Scientist: The target is a DUF6930 domain-containing protein from Cyanophyceae: MNLLPRTTQSRLKKIPQIPSVWEGDRRALSLSEKMPRATLEPNQESGGECVIWVDGSEGCVRAMEVVSPETGPEAMVRTLIRAIETPQSPARPARPKKIIVRDRETQFFLRGVLQDLDITIDYVPNLPLIDDLFRGFDEFQNNRPPAIPPLGSPL

The starting minibinder is: MTEKEIDEIVESALNYYKKYLTPEEYEDVRKLSRESLKNAKTFEEAYKGSDEVLKKLAKKGWKNMRVINAVIHLSLPMFIYIENQ

A model of the two together, with the target as the first chain:
Amino acid sequence: MNLLPRTTQSRLKKIPQIPSVWEGDRRALSLSEKMPRATLEPNQESGGECVIWVDGSEGCVRAMEVVSPETGPEAMVRTLIRAIETPQSPARPARPKKIIVRDRETQFFLRGVLQDLDITIDYVPNLPLIDDLFRGFDEFQNNRPPAIPPLGSPL
Amino acid sequence: MTEKEIDEIVESALNYYKKYLTPEEYEDVRKLSRESLKNAKTFEEAYKGSDEVLKKLAKKGWKNMRVINAVIHLSLPMFIYIENQ
Repeated sequence: MNLLPRTTQSRLKKIPQIPSVWEGDRRALSLSEKMPRATLEPNQESGGECVIWVDGSEGCVRAMEVVSPETGPEAMVRTLIRAIETPQSPARPARPKKIIVRDRETQFFLRGVLQDLDITIDYVPNLPLIDDLFRGFDEFQNNRPPAIPPLGSPL
Repeated sequence: MTEKEIDEIVESALNYYKKYLTPEEYEDVRKLSRESLKNAKTFEEAYKGSDEVLKKLAKKGWKNMRVINAVIHLSLPMFIYIENQ
């Protein structure tokens, strides 16, 4: 059983709960074939996964983290704790009334971990705010300027 | 990175957001984010820098969600370029 430490539970319970619904997701940051890579190993794809929590009521990103694909589901939990306690400016500490995720394994994991925090955890197939944010990233990948030099080239 | 390289990355990454920002908002986001990102060596540094940019923009009254999301989004393209070194 994967429960939050009791000290963490106590700390989060002191934070005000707001009547908002947050979107949470973990998305691959796959590198486009069109993006130059000077240092990529031939037999290994470089890439991370973005763990993100968005306040659906305000429409803002509360927390974001890039992790390796091998990182376990605990990344969703620790980034959620950041979103609650130390969110990106100008958001204030708060707990949501409800969170939605697009993955049932994530839903079940979070229900187990977040029990007793009075947060409803639902599954939905589409996360409109996160999807819209990543449309901007997808557009960057597809339309980036040609011939961007490798970063950090020595002289 | 050179100043030209940073300008090109920032402008390309903000292209999606141009249609959602006023010219004043876009220019403030572009200038402050460019300055913040030029020295970032990790995603966490870029992400922390975006928080400082948001504080500066809030002082100018730019607190709307489109501005906030544009600033935070810039961290993702920088991660790709930072990680590929």

All structures and binding outcomes here are computed, not measured.

Do methionine in place of Pro77 and valine in place of Ile82 disrupt the binder's association with the target?

Colleague: Yes, predicted association weakens. Met77, in binder helix 4, meets target Phe137 and Phe140 as proline did, while Val82 loses a marginal contact. Elsewhere, binder Glu44 loses its salt bridge to target Arg82, so the cost may be indirect.

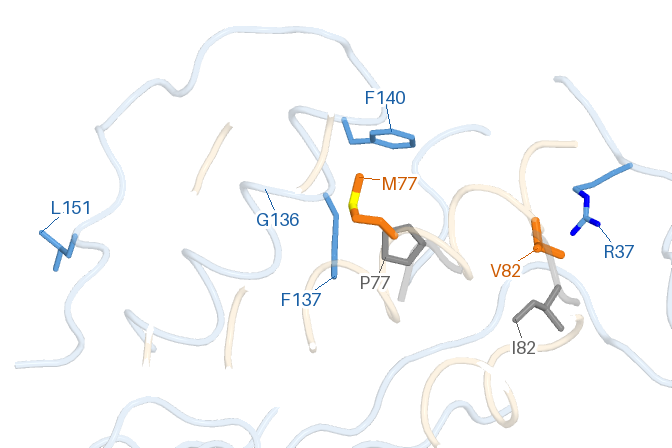
Met77 and Val82 near target Phe137, Phe140 and Leu151, with old side chains gray, new ones orange and target residues blue. Dashes in these pictures mark polar contacts in a single prediction; the text goes by what most predictions agree on, which may be fewer bonds.

Scientist: Would alanine in place of His73, with valine in place of Ile82, be worth keeping?

Colleague: Yes, predicted binding improves, and this becomes the parent sequence. Ala73 only grazes target Leu133, giving up histidine's packing and hydrogen bond to the Phe137 backbone. However, binder Tyr17 and Tyr81 gain hydrogen bonds to the backbones of target Leu133 and Pro145. The smaller residue may let the helices settle closer, though its effect isn't isolated.

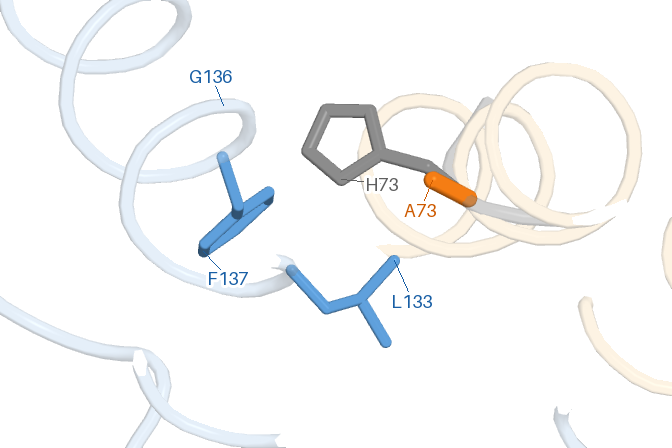
Alanine in place of His73, near target Leu133, Gly136 and Phe137.

Scientist: Do serine in place of Asn69 and tyrosine in place of Ile80 push affinity up or down?

Colleague: Down, by prediction. Tyr80 keeps isoleucine's contact with target Phe137 and adds hydrogen bonds to Ser30 and Gln141. But the shorter Ser69 loses asparagine's bonds to the backbone of target Gly59 and Val61, and binder Tyr16 releases target Asp132. Those losses probably outweigh the gains.

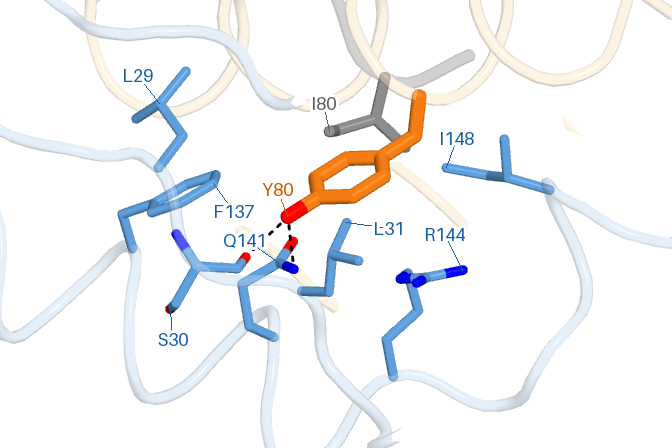
Tyrosine in place of Ile80, near target Ser30, Phe137 and Gln141.

Scientist: Evaluate aspartate in place of Ala13, lysine in place of Leu76 and tryptophan in place of Ile80.

Colleague: Predicted affinity falls sharply, and no reliable complex emerges. Leu76 sits among target Leu29, Cys50, Met64, Phe134 and Phe137, a greasy pocket ill suited to charge. Asp13 also brings charge toward target Phe140, and tryptophan adds bulk, so blame may be shared.

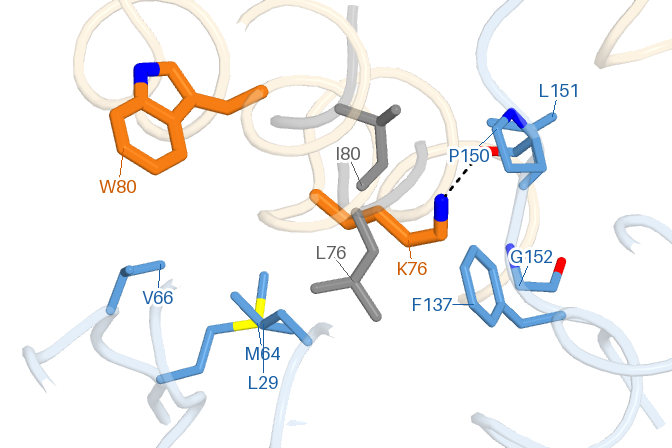
Lys76 and Trp80 with target Leu29, Met64 and Phe137.

Scientist: Will the target be bound less tightly with phenylalanine in place of Glu8 and arginine in place of Ser50?

Colleague: Yes, far less tightly in the prediction, which finds no dependable arrangement. Glu8, in helix 1, only brushes target Pro145, whereas Ser50, in helix 3, hydrogen-bonds to target Gln88. A long arginine may not fit there.

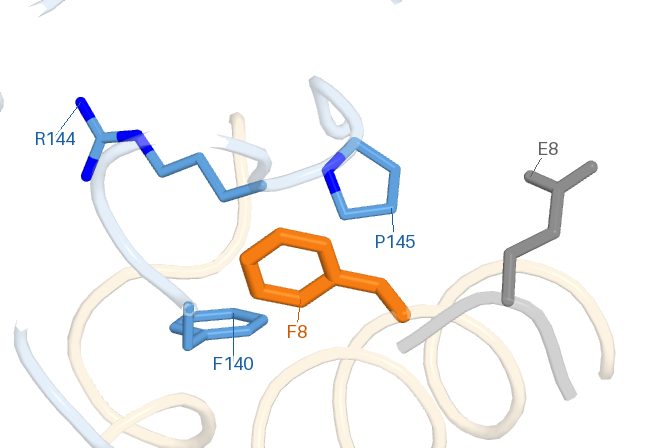
Phenylalanine in place of Glu8, laid onto the parent's pose near target Phe140, Arg144 and Pro145.

Scientist: Do serine in place of Tyr47 and phenylalanine in place of Leu76 disrupt association?

Colleague: Yes, severely: the modelled binder has no convincing placement. Tyr47 lies against target Ala63, Met64 and Gln88 and hydrogen-bonds to the Met64 backbone. Serine is too small to cover that surface, and phenylalanine may crowd leucine's pocket.

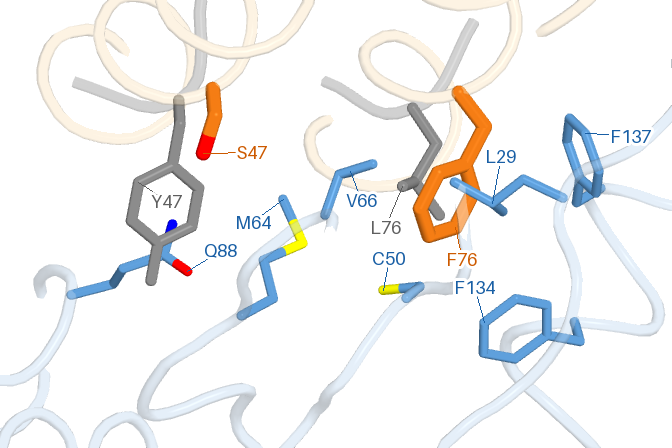
Ser47 and Phe76 with target Met64, Gln88, Phe134 and Phe137.

Scientist: Would leucine in place of Ala13, with phenylalanine in place of Leu76, be worth adopting?

Colleague: No, predicted binding declines. The binder shifts, with Leu13 meeting target Gly136 instead of Phe140, and Phe76 losing target Leu29 and Cys50. Still, a complex forms, suggesting that removing Tyr47 contributed to the previous collapse.

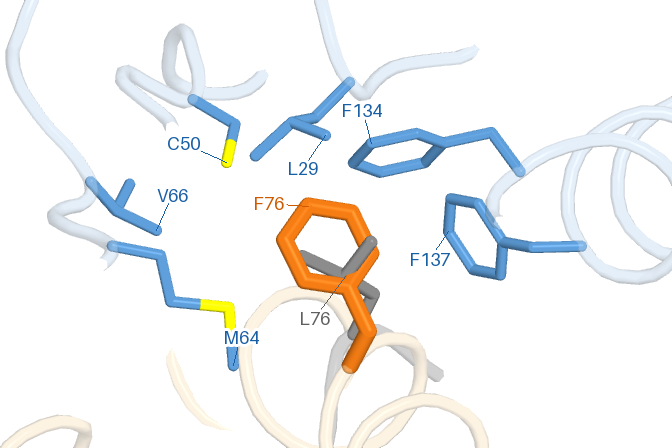
Phenylalanine in place of Leu76, among target Leu29, Cys50, Met64 and Phe137.

Scientist: What's your opinion of glutamate in place of Lys55 with phenylalanine in place of Leu76: affinity up or down?

Colleague: Down, the prediction says. Position 55 only skims target Ser89 with either charge. Phe76 again loses target Leu29 and Cys50, and the binder again moves. The repetition suggests that a rigid ring fits this pocket less well than leucine.

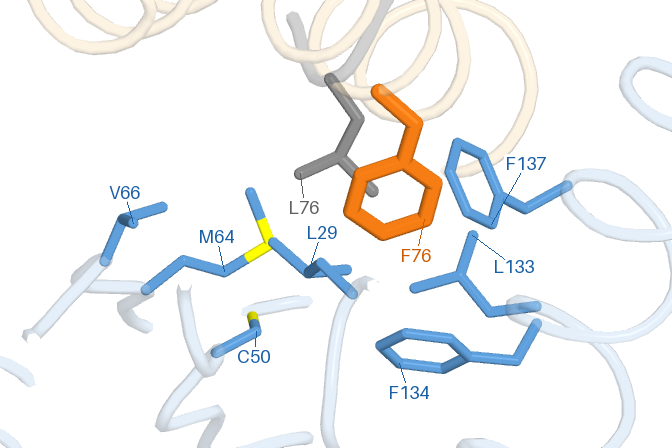
Phenylalanine in place of Leu76, near target Leu29, Cys50, Leu133 and Phe134.

Scientist: Assess glycine in place of Tyr16, lysine in place of Phe43 and tyrosine in place of Phe79.

Colleague: Computed affinity drops steeply, with no trustworthy complex. Glycine removes a side chain that hydrogen-bonds to target Asp132 and covers Arg135, Gly136 and Glu139. Lysine replaces a ring lying along target Met64 to Val66, and Tyr79 brings a hydroxyl toward target Leu29 and Val66. Any could contribute.

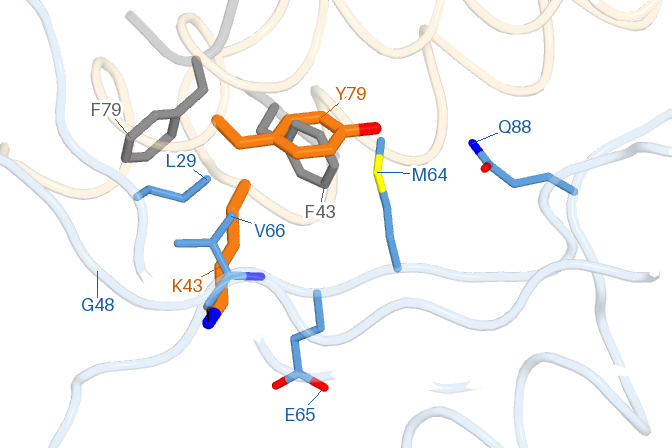
Lys43 and Tyr79 with target Leu29, Met64, Glu65 and Val66.

Scientist: Is the target held less tightly with threonine in place of Glu5 and aspartate in place of Tyr81?

Colleague: Yes, predicted binding loosens. Position 5 has no lasting target contact either way. Tyr81 rests against target Phe140 and Pro145, whereas the short, charged aspartate engages nothing steadily, and the binder shifts. Losing the ring is the likelier cause.

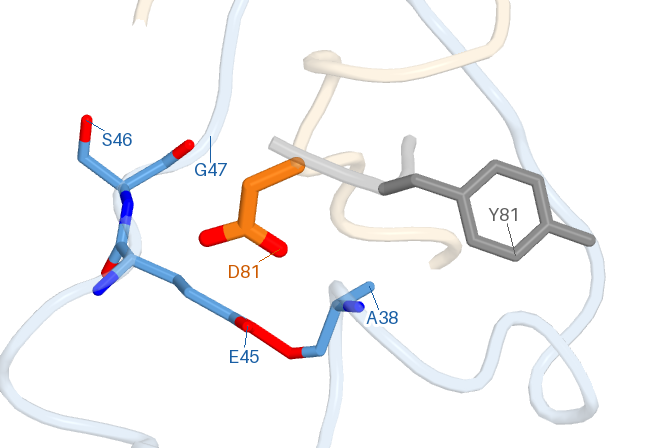
Aspartate in place of Tyr81, with the old binder laid onto the new pose near target Ala38, Glu45 and Ser46.

Scientist: Do arginine in place of Tyr20 and aspartate in place of Glu44 disrupt association?

Colleague: No, predicted association is essentially unaffected. Arg20 forms a salt bridge with target Asp132, which tyrosine hardly reached, while the shorter Asp44 loses the bridge to target Arg82. These may cancel. The parent sequence stays.

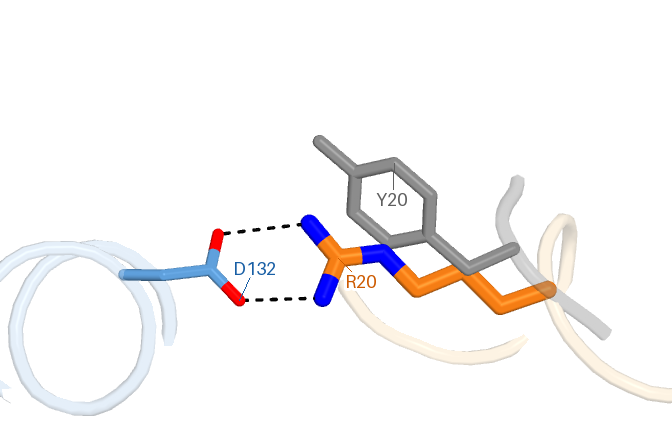
Arginine in place of Tyr20, beside target Asp132.

Scientist: Would tyrosine in place of Ile80 and phenylalanine in place of Tyr81 be worth keeping?

Colleague: No, modelled binding declines. Tyr80 adds contacts with target Leu29 and Leu31, but binder Leu76 loses Leu29. Phe81 retains target Phe140 yet, lacking a hydroxyl, loses the hydrogen bond to the Pro145 backbone. Either loss might matter.

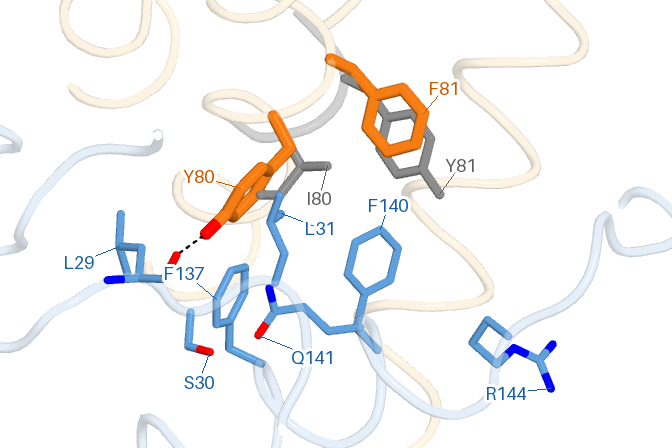
Tyr80 and Phe81 near target Leu29, Leu31, Phe137 and Phe140.

Scientist: Which way does affinity go with glutamine in place of Tyr16, aspartate in place of Glu44 and threonine in place of Leu76?

Colleague: Far down, by prediction, with no credible binding geometry. Asp44 was tolerated alongside Arg20, so suspicion falls on the others. Glutamine lacks tyrosine's broad face against the target helix, and the smaller, polar threonine probably underfills the hydrophobic pocket.

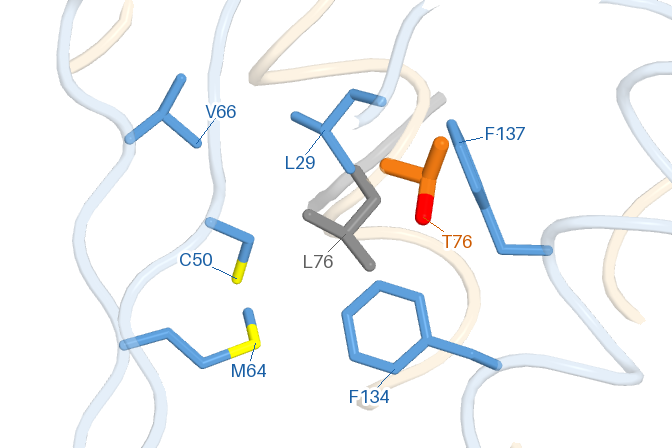
Threonine in place of Leu76, laid onto the parent's pose among target Leu29, Met64 and Phe137.

Scientist: Evaluate valine in place of Ile9, valine in place of Leu54 and isoleucine in place of Phe79.

Colleague: There is no discernible effect on predicted affinity, so the parent sequence stands. Val9 engages target Phe140 more, Val54 keeps target Ser89, and Ile79 keeps target Val66 while losing Leu29 and Gly48. These positions seem to tolerate smaller hydrophobic residues.

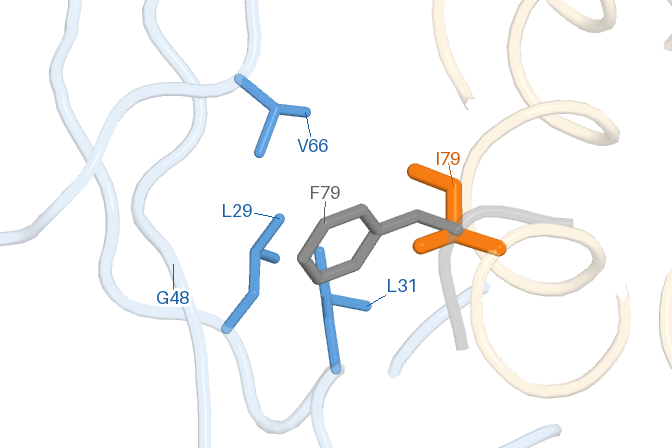
Isoleucine in place of Phe79, near target Leu29, Gly48 and Val66.

Scientist: Will binding be looser with valine in place of Ile72 and arginine in place of Ser75?

Colleague: Yes, it is predicted to be. Val72 trades target Gln88 for Leu133. Arg75 reaches further than serine, lying against target Met64 and hydrogen-bonding to Gln88. Meanwhile, binder Tyr47 loses much of its hold on that patch, so arginine may be displacing a better partner.

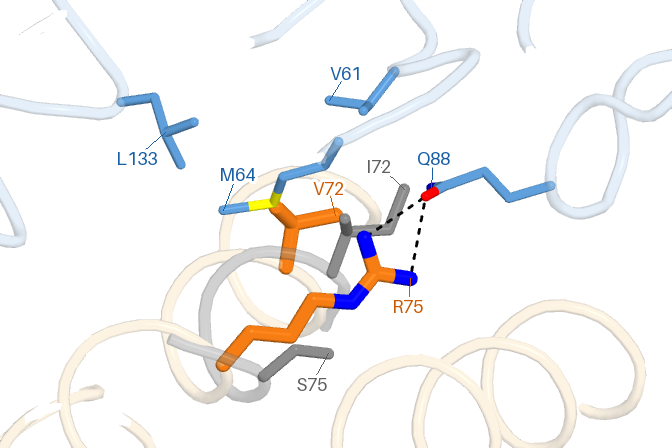
Val72 and Arg75 near target Val61, Met64, Gln88 and Leu133.

Scientist: Do serine in place of Asn69, alanine in place of Met78 and tyrosine in place of Ile80 disrupt association?

Colleague: No, predicted association is greatly promoted, making this the parent sequence. The binder repositions. Ala78 meets target Phe140, where methionine had no stable target contact. Tyr80 moves to target Leu29, Gly48 and Val66, hydrogen-bonding to the Gly48 backbone, while Ser69 gives up asparagine's hydrogen bonds.

Without Ala78, the other substitutions lowered predicted binding, so alanine makes the difference in this combination. Its small size plausibly permits the new fit.

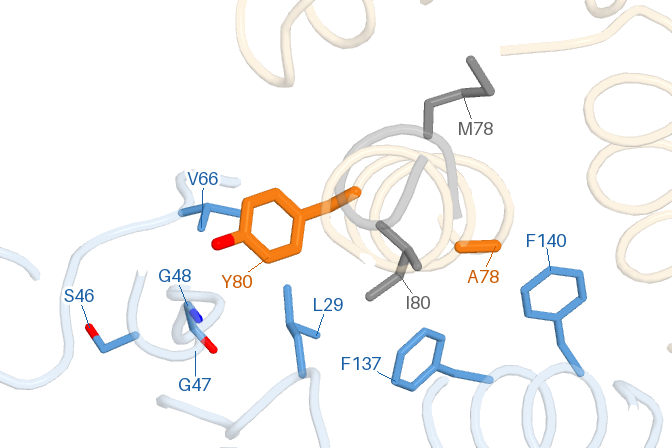
Ala78 and Tyr80 near target Leu29, Gly48, Val66 and Phe140.

Scientist: Would alanine in place of Glu44, glutamate in place of Asp51 and valine in place of Leu74 be worth adopting?

Colleague: No, predicted binding declines drastically, leaving no reliable complex. Alanine cannot form the salt bridge to target Arg82. Glutamate may overshoot Asp51's hydrogen bonds to target Ser89, and valine may fall short of leucine's contacts with target Gly136 and Phe137. Their effects can't be separated.

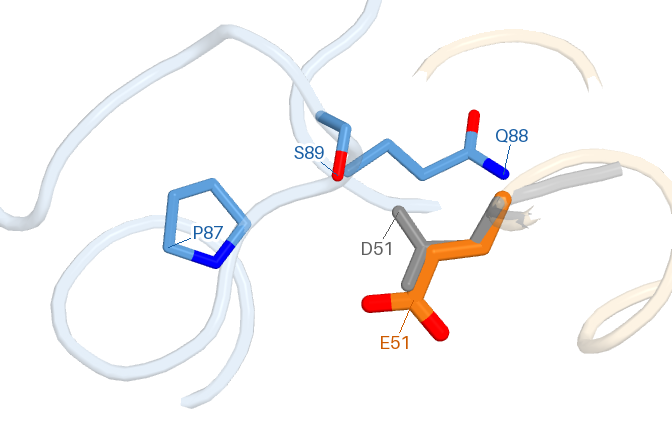
Glutamate in place of Asp51, laid onto the parent's pose near target Pro87, Gln88 and Ser89.

Scientist: Do leucine in place of Tyr16, phenylalanine in place of Asp51 and serine in place of Tyr80 push affinity up or down?

Colleague: Steeply down, in a prediction that settles on no clear arrangement. The side chains of Leu16 and Phe51 cannot hydrogen-bond to target Asp132 and Ser89, and Ser80 lacks the ring that covered target Leu29 and Val66. All may contribute.

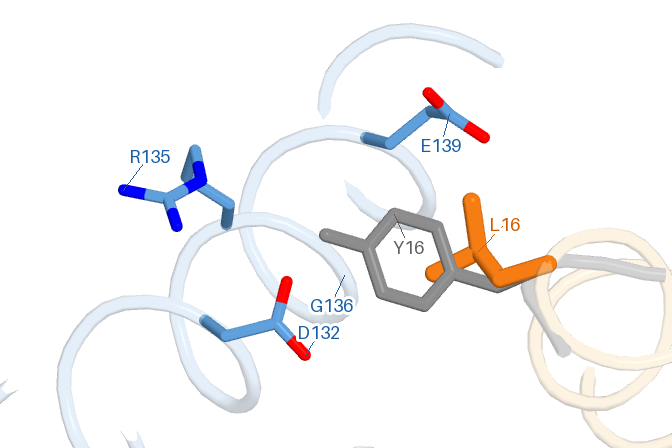
Leucine in place of Tyr16, laid onto the parent's pose near target Asp132, Arg135, Gly136 and Glu139.

Scientist: Which design comes out best?

Colleague: The one carrying Ser69, Ala73, Ala78, Tyr80 and Val82, predicted to bind far better than the start: MTEKEIDEIVESALNYYKKYLTPEEYEDVRKLSRESLKNAKTFEEAYKGSDEVLKKLAKKGWKNMRVISAVIALSLPAFYYVENQ

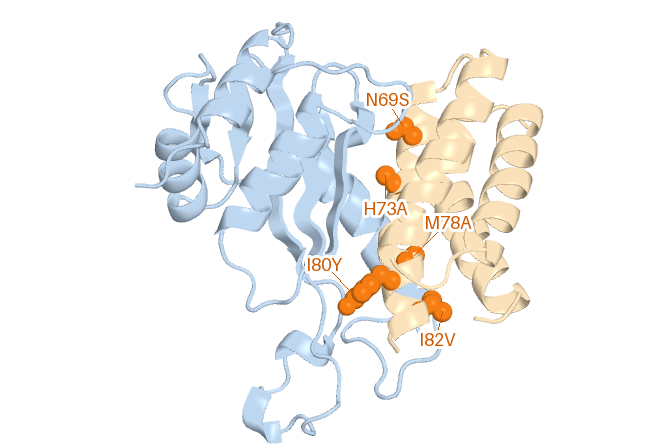
The whole final complex, with the target pale blue, the binder pale orange and side chains that differ from the start as orange spheres.

Scientist: What does this target want from a binder?

Colleague: The predictions favor aromatic residues at binder positions 43 and 47 along the target's Met64 strand, and tyrosine at 16 beside target Asp132. Binder Ser50 and Asp51 supply short hydrogen-bonding groups to the target's Gln88 and Ser89 loop, while Glu44 pairs with target Arg82.

In helix 4, they favor leucine at 76, small residues at 73 and 78, and tyrosine at 81. Tyrosine at 80 appears in an improved design only alongside Ala78. They argue against charge or a ring at 76, crowding Tyr47, and stripping away the aromatic contacts, though these lessons come from combined substitutions.